# Nanobody design against a salmonid Sushi domain-containing protein

Target, a Sushi domain-containing protein from Salmonidae: MKEIPLSVIIVLHIWSYGVKAQESGKGCQRPQLDNGFVDPEQNMYQDGMTLTYACDKGLKTPMEGWWGMITCENGRWSDTPLCTASRSCDAPPQVNHATVVQQYQNNFIDGSKVVYKCKRSYIMEGNADVVCLLGEWTSTPTCSHEALRKCRDNEFQCNNRRCIPTIWRCDKDDDCSDNSDEENCEYELPCHPIQVMKM

Starting nanobody, numbered sequentially along the chain: EVQLVESGGGLVQAGGSLRLSCAASGSLSNFFLMRWYRQAPGKQRELVASIFQSGRIDYVDSVKGRFTISRDNAENTLYLQMNSLKPEDTAVYYCWDLIVGGSIRSYWGQGTQVTVSS

Predicted complex (target, then binder):
């Protein structure tokens, strides 16, 4: 039977361990945390390590109360630890052609979430969920009418996505209602007769 | 993957001025919060200035009245104007941003050195 020398076993274990370490995800540096502390306290964390963080006395996380947990995922923490005094947001922003689902509260503290829904026939872009964080609302979605269409071959598309006949472009009338049909036009100029020909 | 690249650091005499820039690979309008941090030798990294997507601005007390954070959404660039510089402002300056979606993610620049001589 084949006897494997102890030195070969040690080399194979070291080689296998080294290969696995080389294939491991990137480690993470100690996360920045103003006004709080982490456990365990290390300068570097291996991929897959979890740490707990907590805030200094009188402060809390905006979302998770007095402490949280984050995990190193290939050189990036799974979440950003934050410590702040409890703050409130104003009423959720108004969004054209949208309503806030189940709006029945007047005070919104950090971590509060509101959900927007576009009115019928409007299509949402962006995130429907909007969160109060650090006393500020995150970005709201927008709602655009689903009847927006590509202009026909004989039409010019205004900046407001309205379509007008191409022959109305550069006719010195604001047919788009945003004046975009009169932009970049070559009206009659005293010194440049070629420009007159392009009207 | 968001990338942030700082520039504008250098050596300046006390009382002088520098303007730091942070170029972002994505639109600044996508960032909920943008900040400048600094780290002096042997010290922990500390917050300097914040600007929210809303335009709300906060400064640490030691730089109020001397530093101004601003942004240019058309150029996708965050700025820190540093006036009346002191030797105590000597540090590596980092830009930082925060994106809020399904999770809260932050991104760091590589840093730019600012040295204020006496």
């Amino acid at each position: 039977m084949k006897e494997i020398p102890l030195s070969v076993i040690i080399v194979l274990h070291i080689w296998s361990y080294g290969v696995k370490a080389q294939e491991s995800g990137k480690g993470c540096q100690r996360p920045q945390l103003d006004n709080g502390f982490v456990d365990p306290e290390q300068n570097m964390y291996q991929d897959g390590m979890t740490l707990t963080y907590a805030c200094d006395k009188g402060l809390k996380t905006p979302m998770e109360g007095w402490w949280g947990m984050i995990t190193c995922e290939n050189g990036r923490w799974s979440d950003t630890p934050l410590c702040t005094a409890s703050r409130s947001c104003d009423a959720p922003p108004q969004v054209n052609h949208a309503t806030v689902v189940q709006q029945y509260q007047n005070n919104f503290i950090d971590g509060s979430k509101v959900v927007y829904k576009c009115k019928r026939s409007y299509i949402m872009e962006g995130n429907a969920d909007v969160v109060c964080l650090l006393g500020e609302w995150t970005s709201t979605p927008t709602c655009s009418h689903e009847a927006l269409r590509k202009c026909r071959d004989n039409e010019f598309q205004c900046n407001n996505r309205r379509c007008i006949p191409t022959i109305w472009r550069c006719d010195k009338d604001d047919d788009c209602s945003d004046n975009s049909d009169e932009e970049n036009c070559e009206y009659e100029l005293p010194c440049h007769p070629i420009q007159v020909m392009k009207m | 993957e968001v990338q942030l690249v700082e520039s504008g650091g250098g050596l300046v005499q006390a009382g002088g001025s520098l303007r730091l820039s942070c170029a972002a690979s994505g639109s600044l309008s996508n960032f909920f919060l943008m900040r400048w941090y600094r780290q002096a030798p042997g010290k922990q990294r500390e917050l300097v200035a914040s600007i929210f997507q809303s335009g709300r601005i906060d400064y640490v007390d030691s730089v109020k009245g001397r530093f101004t954070i601003s942004r240019d959404n058309a150029e996708n660039t965050l700025y820190l104007q540093m006036n009346s510089l002191k030797p105590e402002d000597t540090a590596v300056y980092y830009c930082w941003d925060l994106i809020v979606g399904g999770s809260i993610r932050s991104y760091w620049g590589q840093g730019t050195q600012v040295t204020v001589s006496s």

All structures and outcomes here are computed predictions, and real binding may differ.

## R35W

Benchmarked against the parent (the best design so far, here the starting nanobody), R35W ranks far lower for predicted binding. The binder's R35, in CDR1, only grazes target D34 and L134, yet with tryptophan the model finds no reliable complex. A rigid ring may fit poorly here, and it removes a positive charge near the acidic D34.

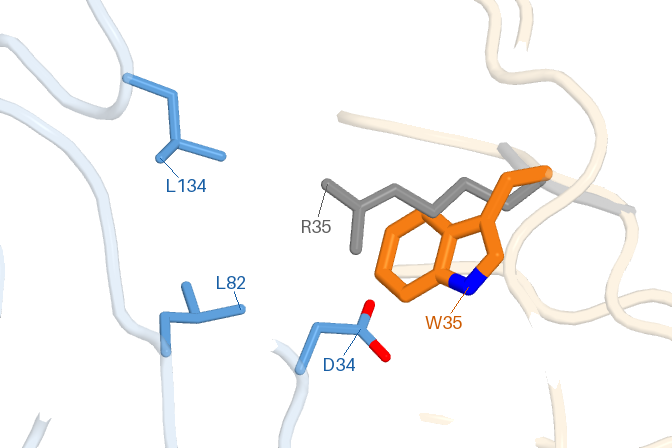
R35W overlaid on the parent's pose near target D34, L82 and L134, with the old side chain gray, the new one orange and target residues blue. Throughout, dashed lines are the polar contacts of just the one model drawn; the text follows the consensus of the predictions, so the two can differ.

## F32H

With F32H, predicted target binding is greatly diminished. The binder's F32, in CDR1, rests against target L133, E136 and T138, whereas the histidine variant has no dependable pose. Histidine keeps a ring but is smaller and more polar, so it probably covers this patch less well.

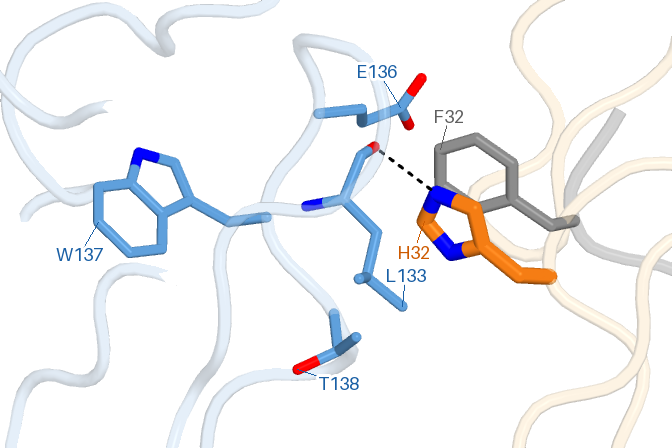
F32H beside target L133, E136, W137 and T138.

## Y107K

Predicted affinity for the Y107K variant goes down. The binder's Y107, in CDR3, lies against target R76, while lysine makes no lasting contact. An aromatic ring is a good partner for arginine, and replacing it with a like charge plausibly explains the loss.

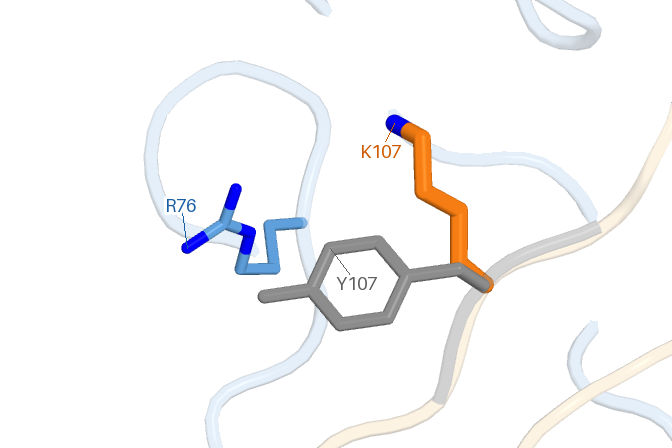
Y107K beside target R76.

## S106E

In the S106E variant, the binder's modelled hold on the target is much weaker. S106, in CDR3, sits against target T80 and hydrogen bonds to it through both backbone and side chain. With glutamate the pose becomes uncertain, perhaps because a long, charged side chain cannot fit so close an approach.

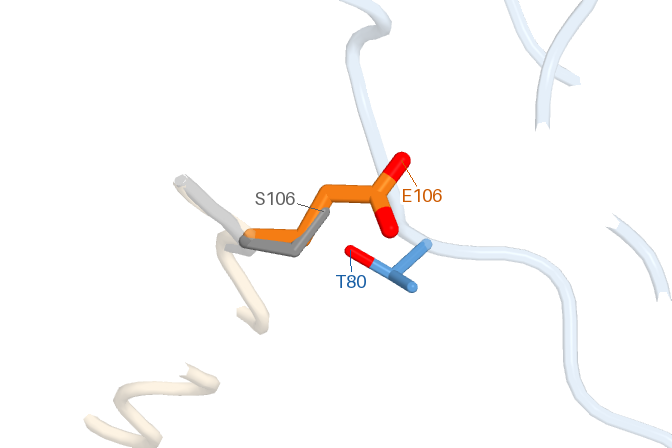
S106E overlaid on the parent's pose at target T80.

## F32M/F52V/V100N

F32M/F52V/V100N is predicted to render the binder far less potent at binding the target, with no reliable pose. In the parent, F32 covers target L133, E136 and T138, F52 in CDR2 covers L134 and E136, and V100 in CDR3 meets T138. The variant removes two rings and makes a nonpolar contact polar, all along one target segment. That likely erodes the packing, though no single change can be blamed.

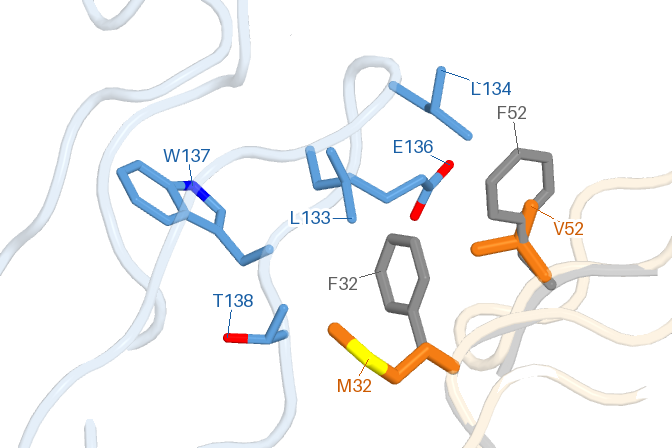
F32M and F52V overlaid on the parent's pose along target L133, L134, E136, W137 and T138.

## R56I

Following R56I, the binder is expected to bind much less tightly. R56, in CDR2, lies along target E136, forms a salt bridge with it and hydrogen bonds to the backbone of L134. Isoleucine can make neither polar interaction, and no convincing complex emerges. These bonds appear to outweigh any repulsion between R56 and the nearby target R87.

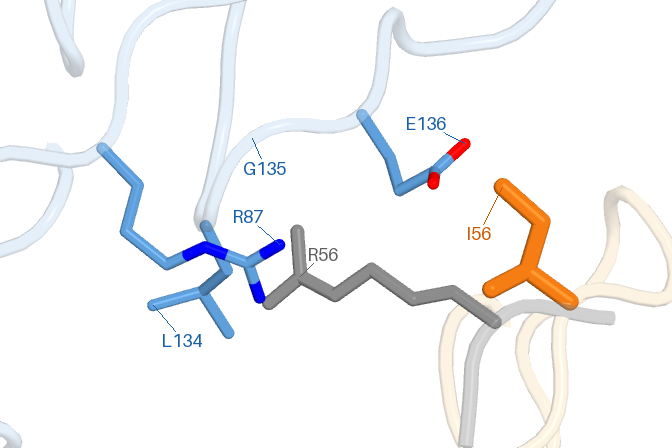
R56I beside target R87, L134, G135 and E136.

## L33D/L98Y/Y107F

Compared with the parent, L33D/L98Y/Y107F ranks far lower for predicted binding and has no settled pose. The binder's L33, in CDR1, brushes target L134, while L98 and Y107, in CDR3, rest on T80 and R76 respectively. A charge beside L134 or extra bulk at T80 could each do harm. The variant says little about Y107F alone, which keeps the ring.

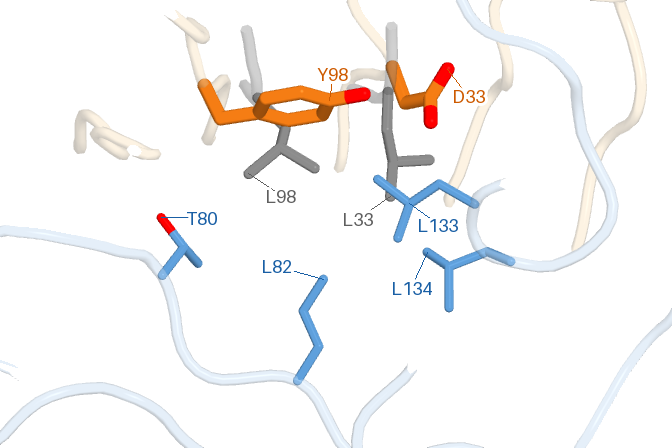
L98Y and L33D overlaid on the parent's pose near target T80, L82, L133 and L134.

## S106N

With S106N, predicted binding is sharply diminished. Asparagine is neutral and can hydrogen bond, yet no reliable pose replaces the close fit of the binder's serine against target T80. Together with S106E, this suggests that size and hydroxyl geometry matter here, beyond charge alone.

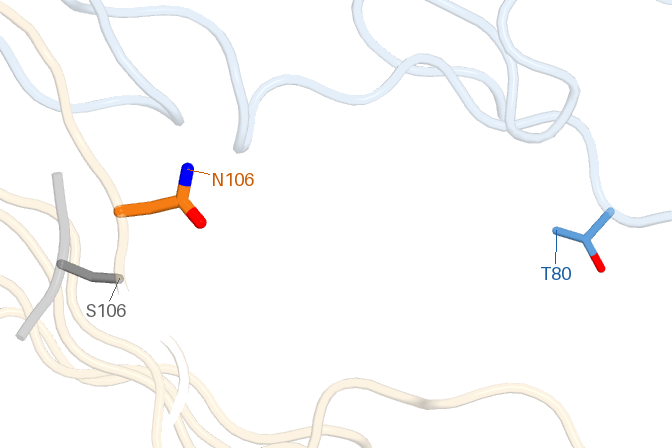
S106N beside target T80.

## Q53A

Predicted affinity for the Q53A variant goes up. The binder's Q53, in CDR2, hydrogen bonds to target S139, while alanine has no persistent contact, so the contacts do not explain the gain. Possibly the bond does not repay the cost of fixing a flexible glutamine in place. This variant becomes the parent.

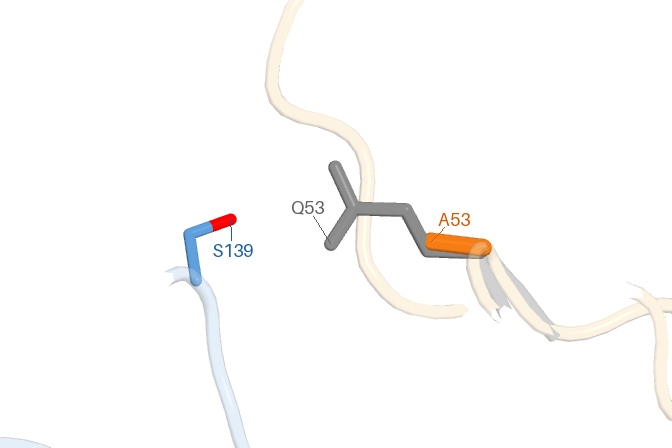
Q53A beside target S139.

## N30P

In the N30P variant, the binder's modelled hold on the target is stronger. N30, in CDR1, only skims target S139, whereas proline sits against it and may also stiffen the loop. Elsewhere, the binder's R105 is no longer close to the like-charged target R76, which could contribute. N30P is carried forward alongside Q53A.

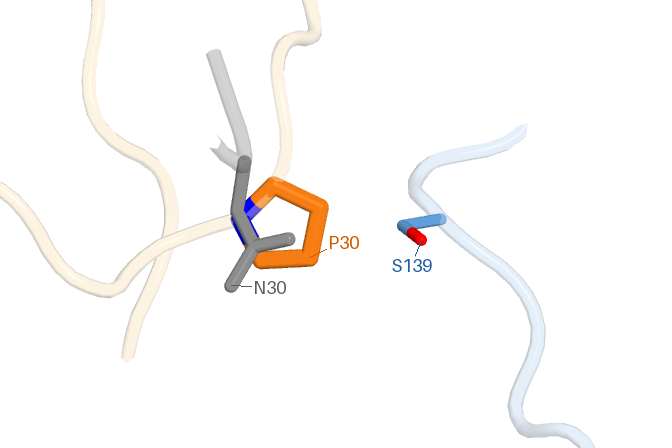
N30P beside target S139.

## I99V

I99V is predicted to leave the binder about as potent at binding the target. Neither side chain at this CDR3 position keeps contact with the target. The binder's Y107 gains a hydrogen bond to target R76, but R105 comes near R76 again, and the two effects may offset each other. The parent keeps I99.

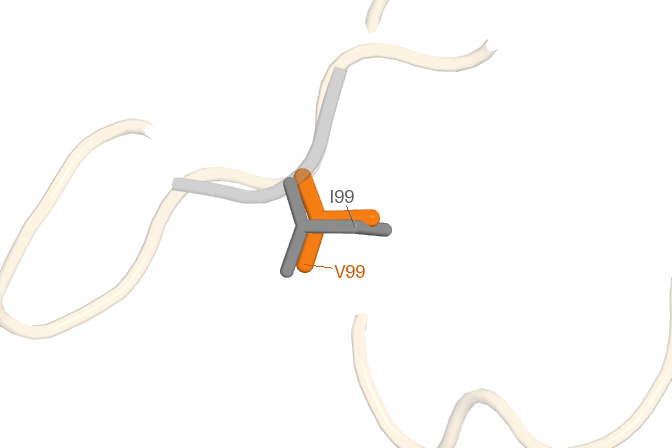
I99V, with no target residue close enough to be drawn.

## P30N/A53R/R105Y

Following P30N/A53R/R105Y, the binder is expected to bind less tightly. Returning to N30 gives up the proline's contact with target S139, although R53 now touches and hydrogen bonds to that residue. In CDR3, R105 had a salt bridge with target E73, and tyrosine lies against R76 instead.

The binder's S106 gains a backbone hydrogen bond to target R76, while its E1 loses a salt bridge to R76 and its I104 loses contact with L133. Undoing the two earlier gains is a plausible cause, so R105Y cannot be judged separately. The parent is unchanged.

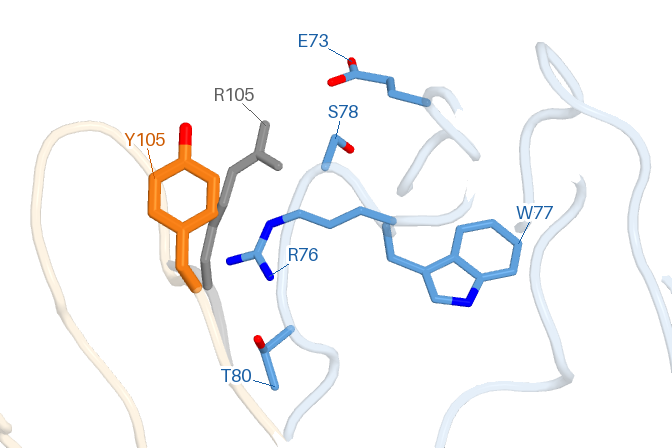
R105Y near target E73, R76, W77, S78 and T80.

## F31I/G101D/R105N

Benchmarked against the parent, F31I/G101D/R105N ranks higher for predicted binding. Binder positions 31, in CDR1, and 101, in CDR3, have no steady target contact before or after. N105 gives up the salt bridge with target E73 and only brushes R76 and T80.

Elsewhere, the binder's R35 gains a salt bridge with target D34, I104 settles against T80, and the S106 backbone bonds to R76, while E1 loses its salt bridge to R76. A less positive CDR3 may sit more easily beside R76, but the credit cannot be divided among the changes. All three pass into the new parent.

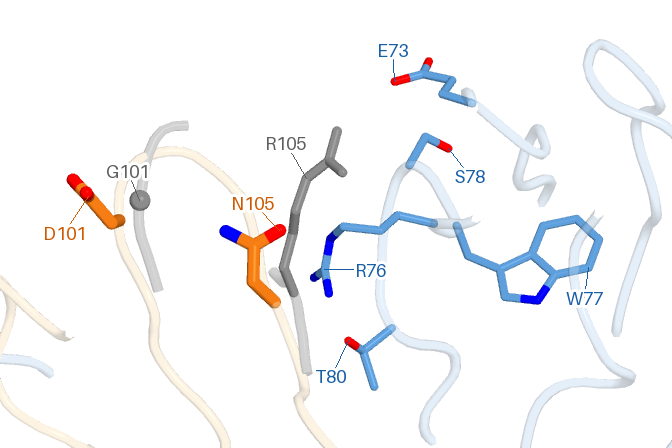
R105N and G101D, with target E73, R76, W77, S78 and T80.

## F32L

With F32L, predicted binding is greatly diminished and the pose is no longer dependable. Leucine is nonpolar, but it lacks the flat face that the binder's F32 presents to target L133, E136 and T138. Read with F32H, this suggests the site needs a side chain that is both aromatic and hydrophobic.

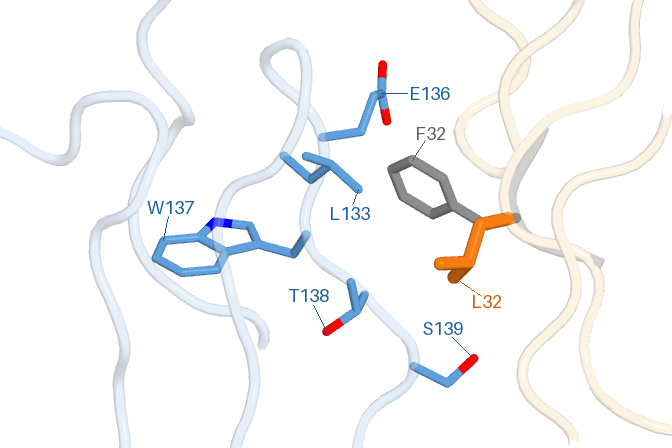
F32L overlaid on the parent's pose near target L133 and E136 to S139.

## I104L

Predicted affinity for the I104L variant drops steeply, and the model cannot place the binder reliably. I104, in CDR3, fits against target T80 and L133 while its backbone hydrogen bonds to D79 and T80. Leucine has the same volume but branches farther from the backbone. Isoleucine's shape, and its preference for an extended backbone, may therefore support both the packing and the bonds.

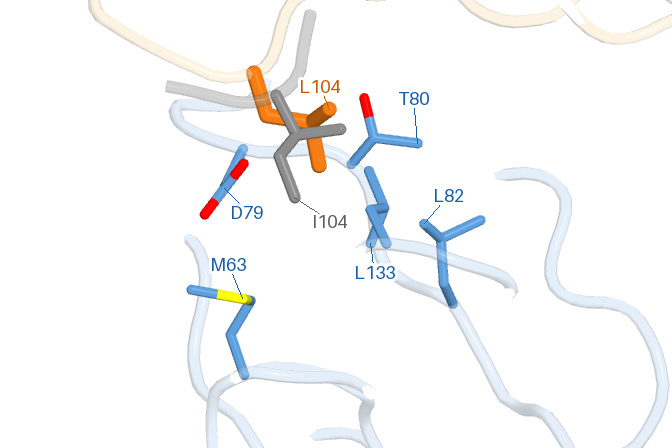
I104L overlaid on the parent's pose among target M63, D79, T80, L82 and L133.

## R56S/S103N/Y107K

In the R56S/S103N/Y107K variant, the modelled hold on the target is far weaker, with no trustworthy pose. The changes remove the binder side chains that bond to target E136 and L134 (R56) and lie against R76 (Y107). Single substitutions at both positions have already lowered predicted binding, so these are the likely causes. The effect at CDR3's S103, which only grazes target S78 and D79, remains unknown.

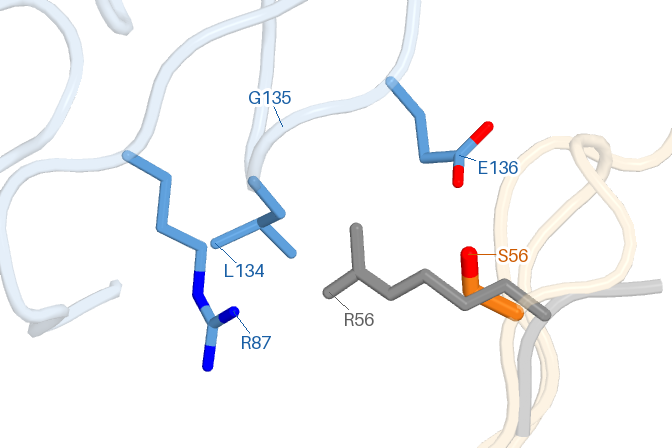
R56S overlaid on the parent's pose near target R87, L134, G135 and E136.

## I104Y

I104Y is predicted to render the binder much less potent at binding the target, again without a reliable complex. Tyrosine may be too large for the space that I104 fills between target T80 and L133, disturbing the backbone bonds to D79 and T80. As with I104L, shape seems to matter more than hydrophobicity alone.

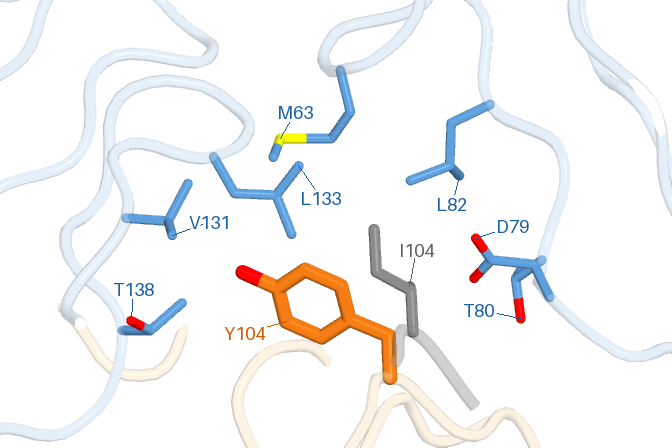
I104Y overlaid on the parent's pose among target M63, D79, T80, L82, V131, L133 and T138.

## S54E/R56S/L98W

Following S54E/R56S/L98W, the binder is expected to bind far less tightly and finds no settled pose. In the parent, CDR2's S54 and R56 both bond to target E136, and L98 rests on T80. The variant takes away the positive partner of E136, puts a negative charge nearby and adds bulk at T80. Any of these could account for the loss.

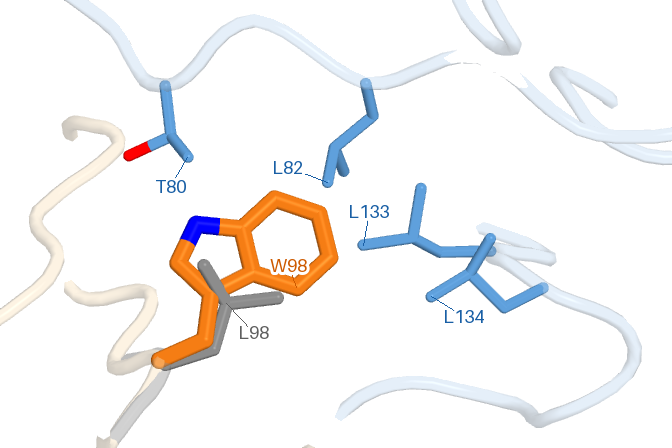
L98W overlaid on the parent's pose near target T80, L82, L133 and L134.

## What the predictions favor

The best design carries N30P/F31I/Q53A/G101D/R105N. Its predicted binding is far better than that of the starting nanobody, although the modelled interface is only moderately confident.

Final sequence: EVQLVESGGGLVQAGGSLRLSCAASGSLSPIFLMRWYRQAPGKQRELVASIFASGRIDYVDSVKGRFTISRDNAENTLYLQMNSLKPEDTAVYYCWDLIVDGSINSYWGQGTQVTVSS

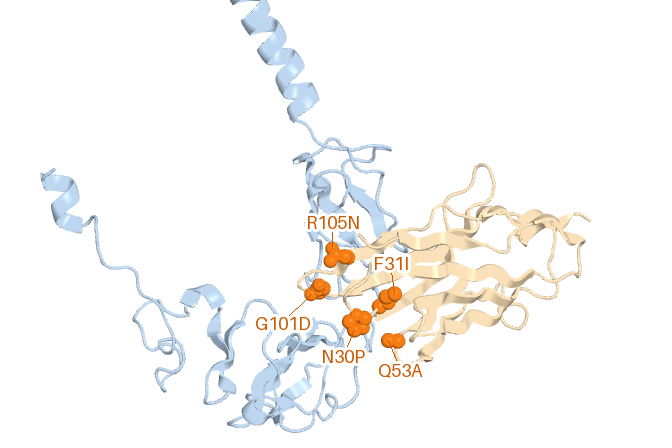
The final complex, with the target pale blue, the binder pale orange and the side chains that differ from the start as orange spheres.

Along the target's L133 to T138 segment, the predictions favor phenylalanine at binder position 32 and arginine at 56, which pairs with E136. F52, S54 and V100 complete this surface, though they have been changed only in combinations. Around target T80, the preference is for isoleucine at 104 and a small serine at 106, both bonding through their backbones, with L98 alongside. Target R76 suits the ring of Y107, and target D34 suits R35. The framework residues Y37, R45 and W108 meet target Q32 and remain untested.

The predicted gains come from the margins of this interface: proline at binder position 30 and alanine at 53 near target S139, and I31, D101 and N105 as a set. The predictions argue against larger side chains at 35, 104 and 106, lysine at 107, and loss of the arginine at 56. Even conservative swaps at 32 and 104 are costly in the model, so the margins look the more promising place for further changes.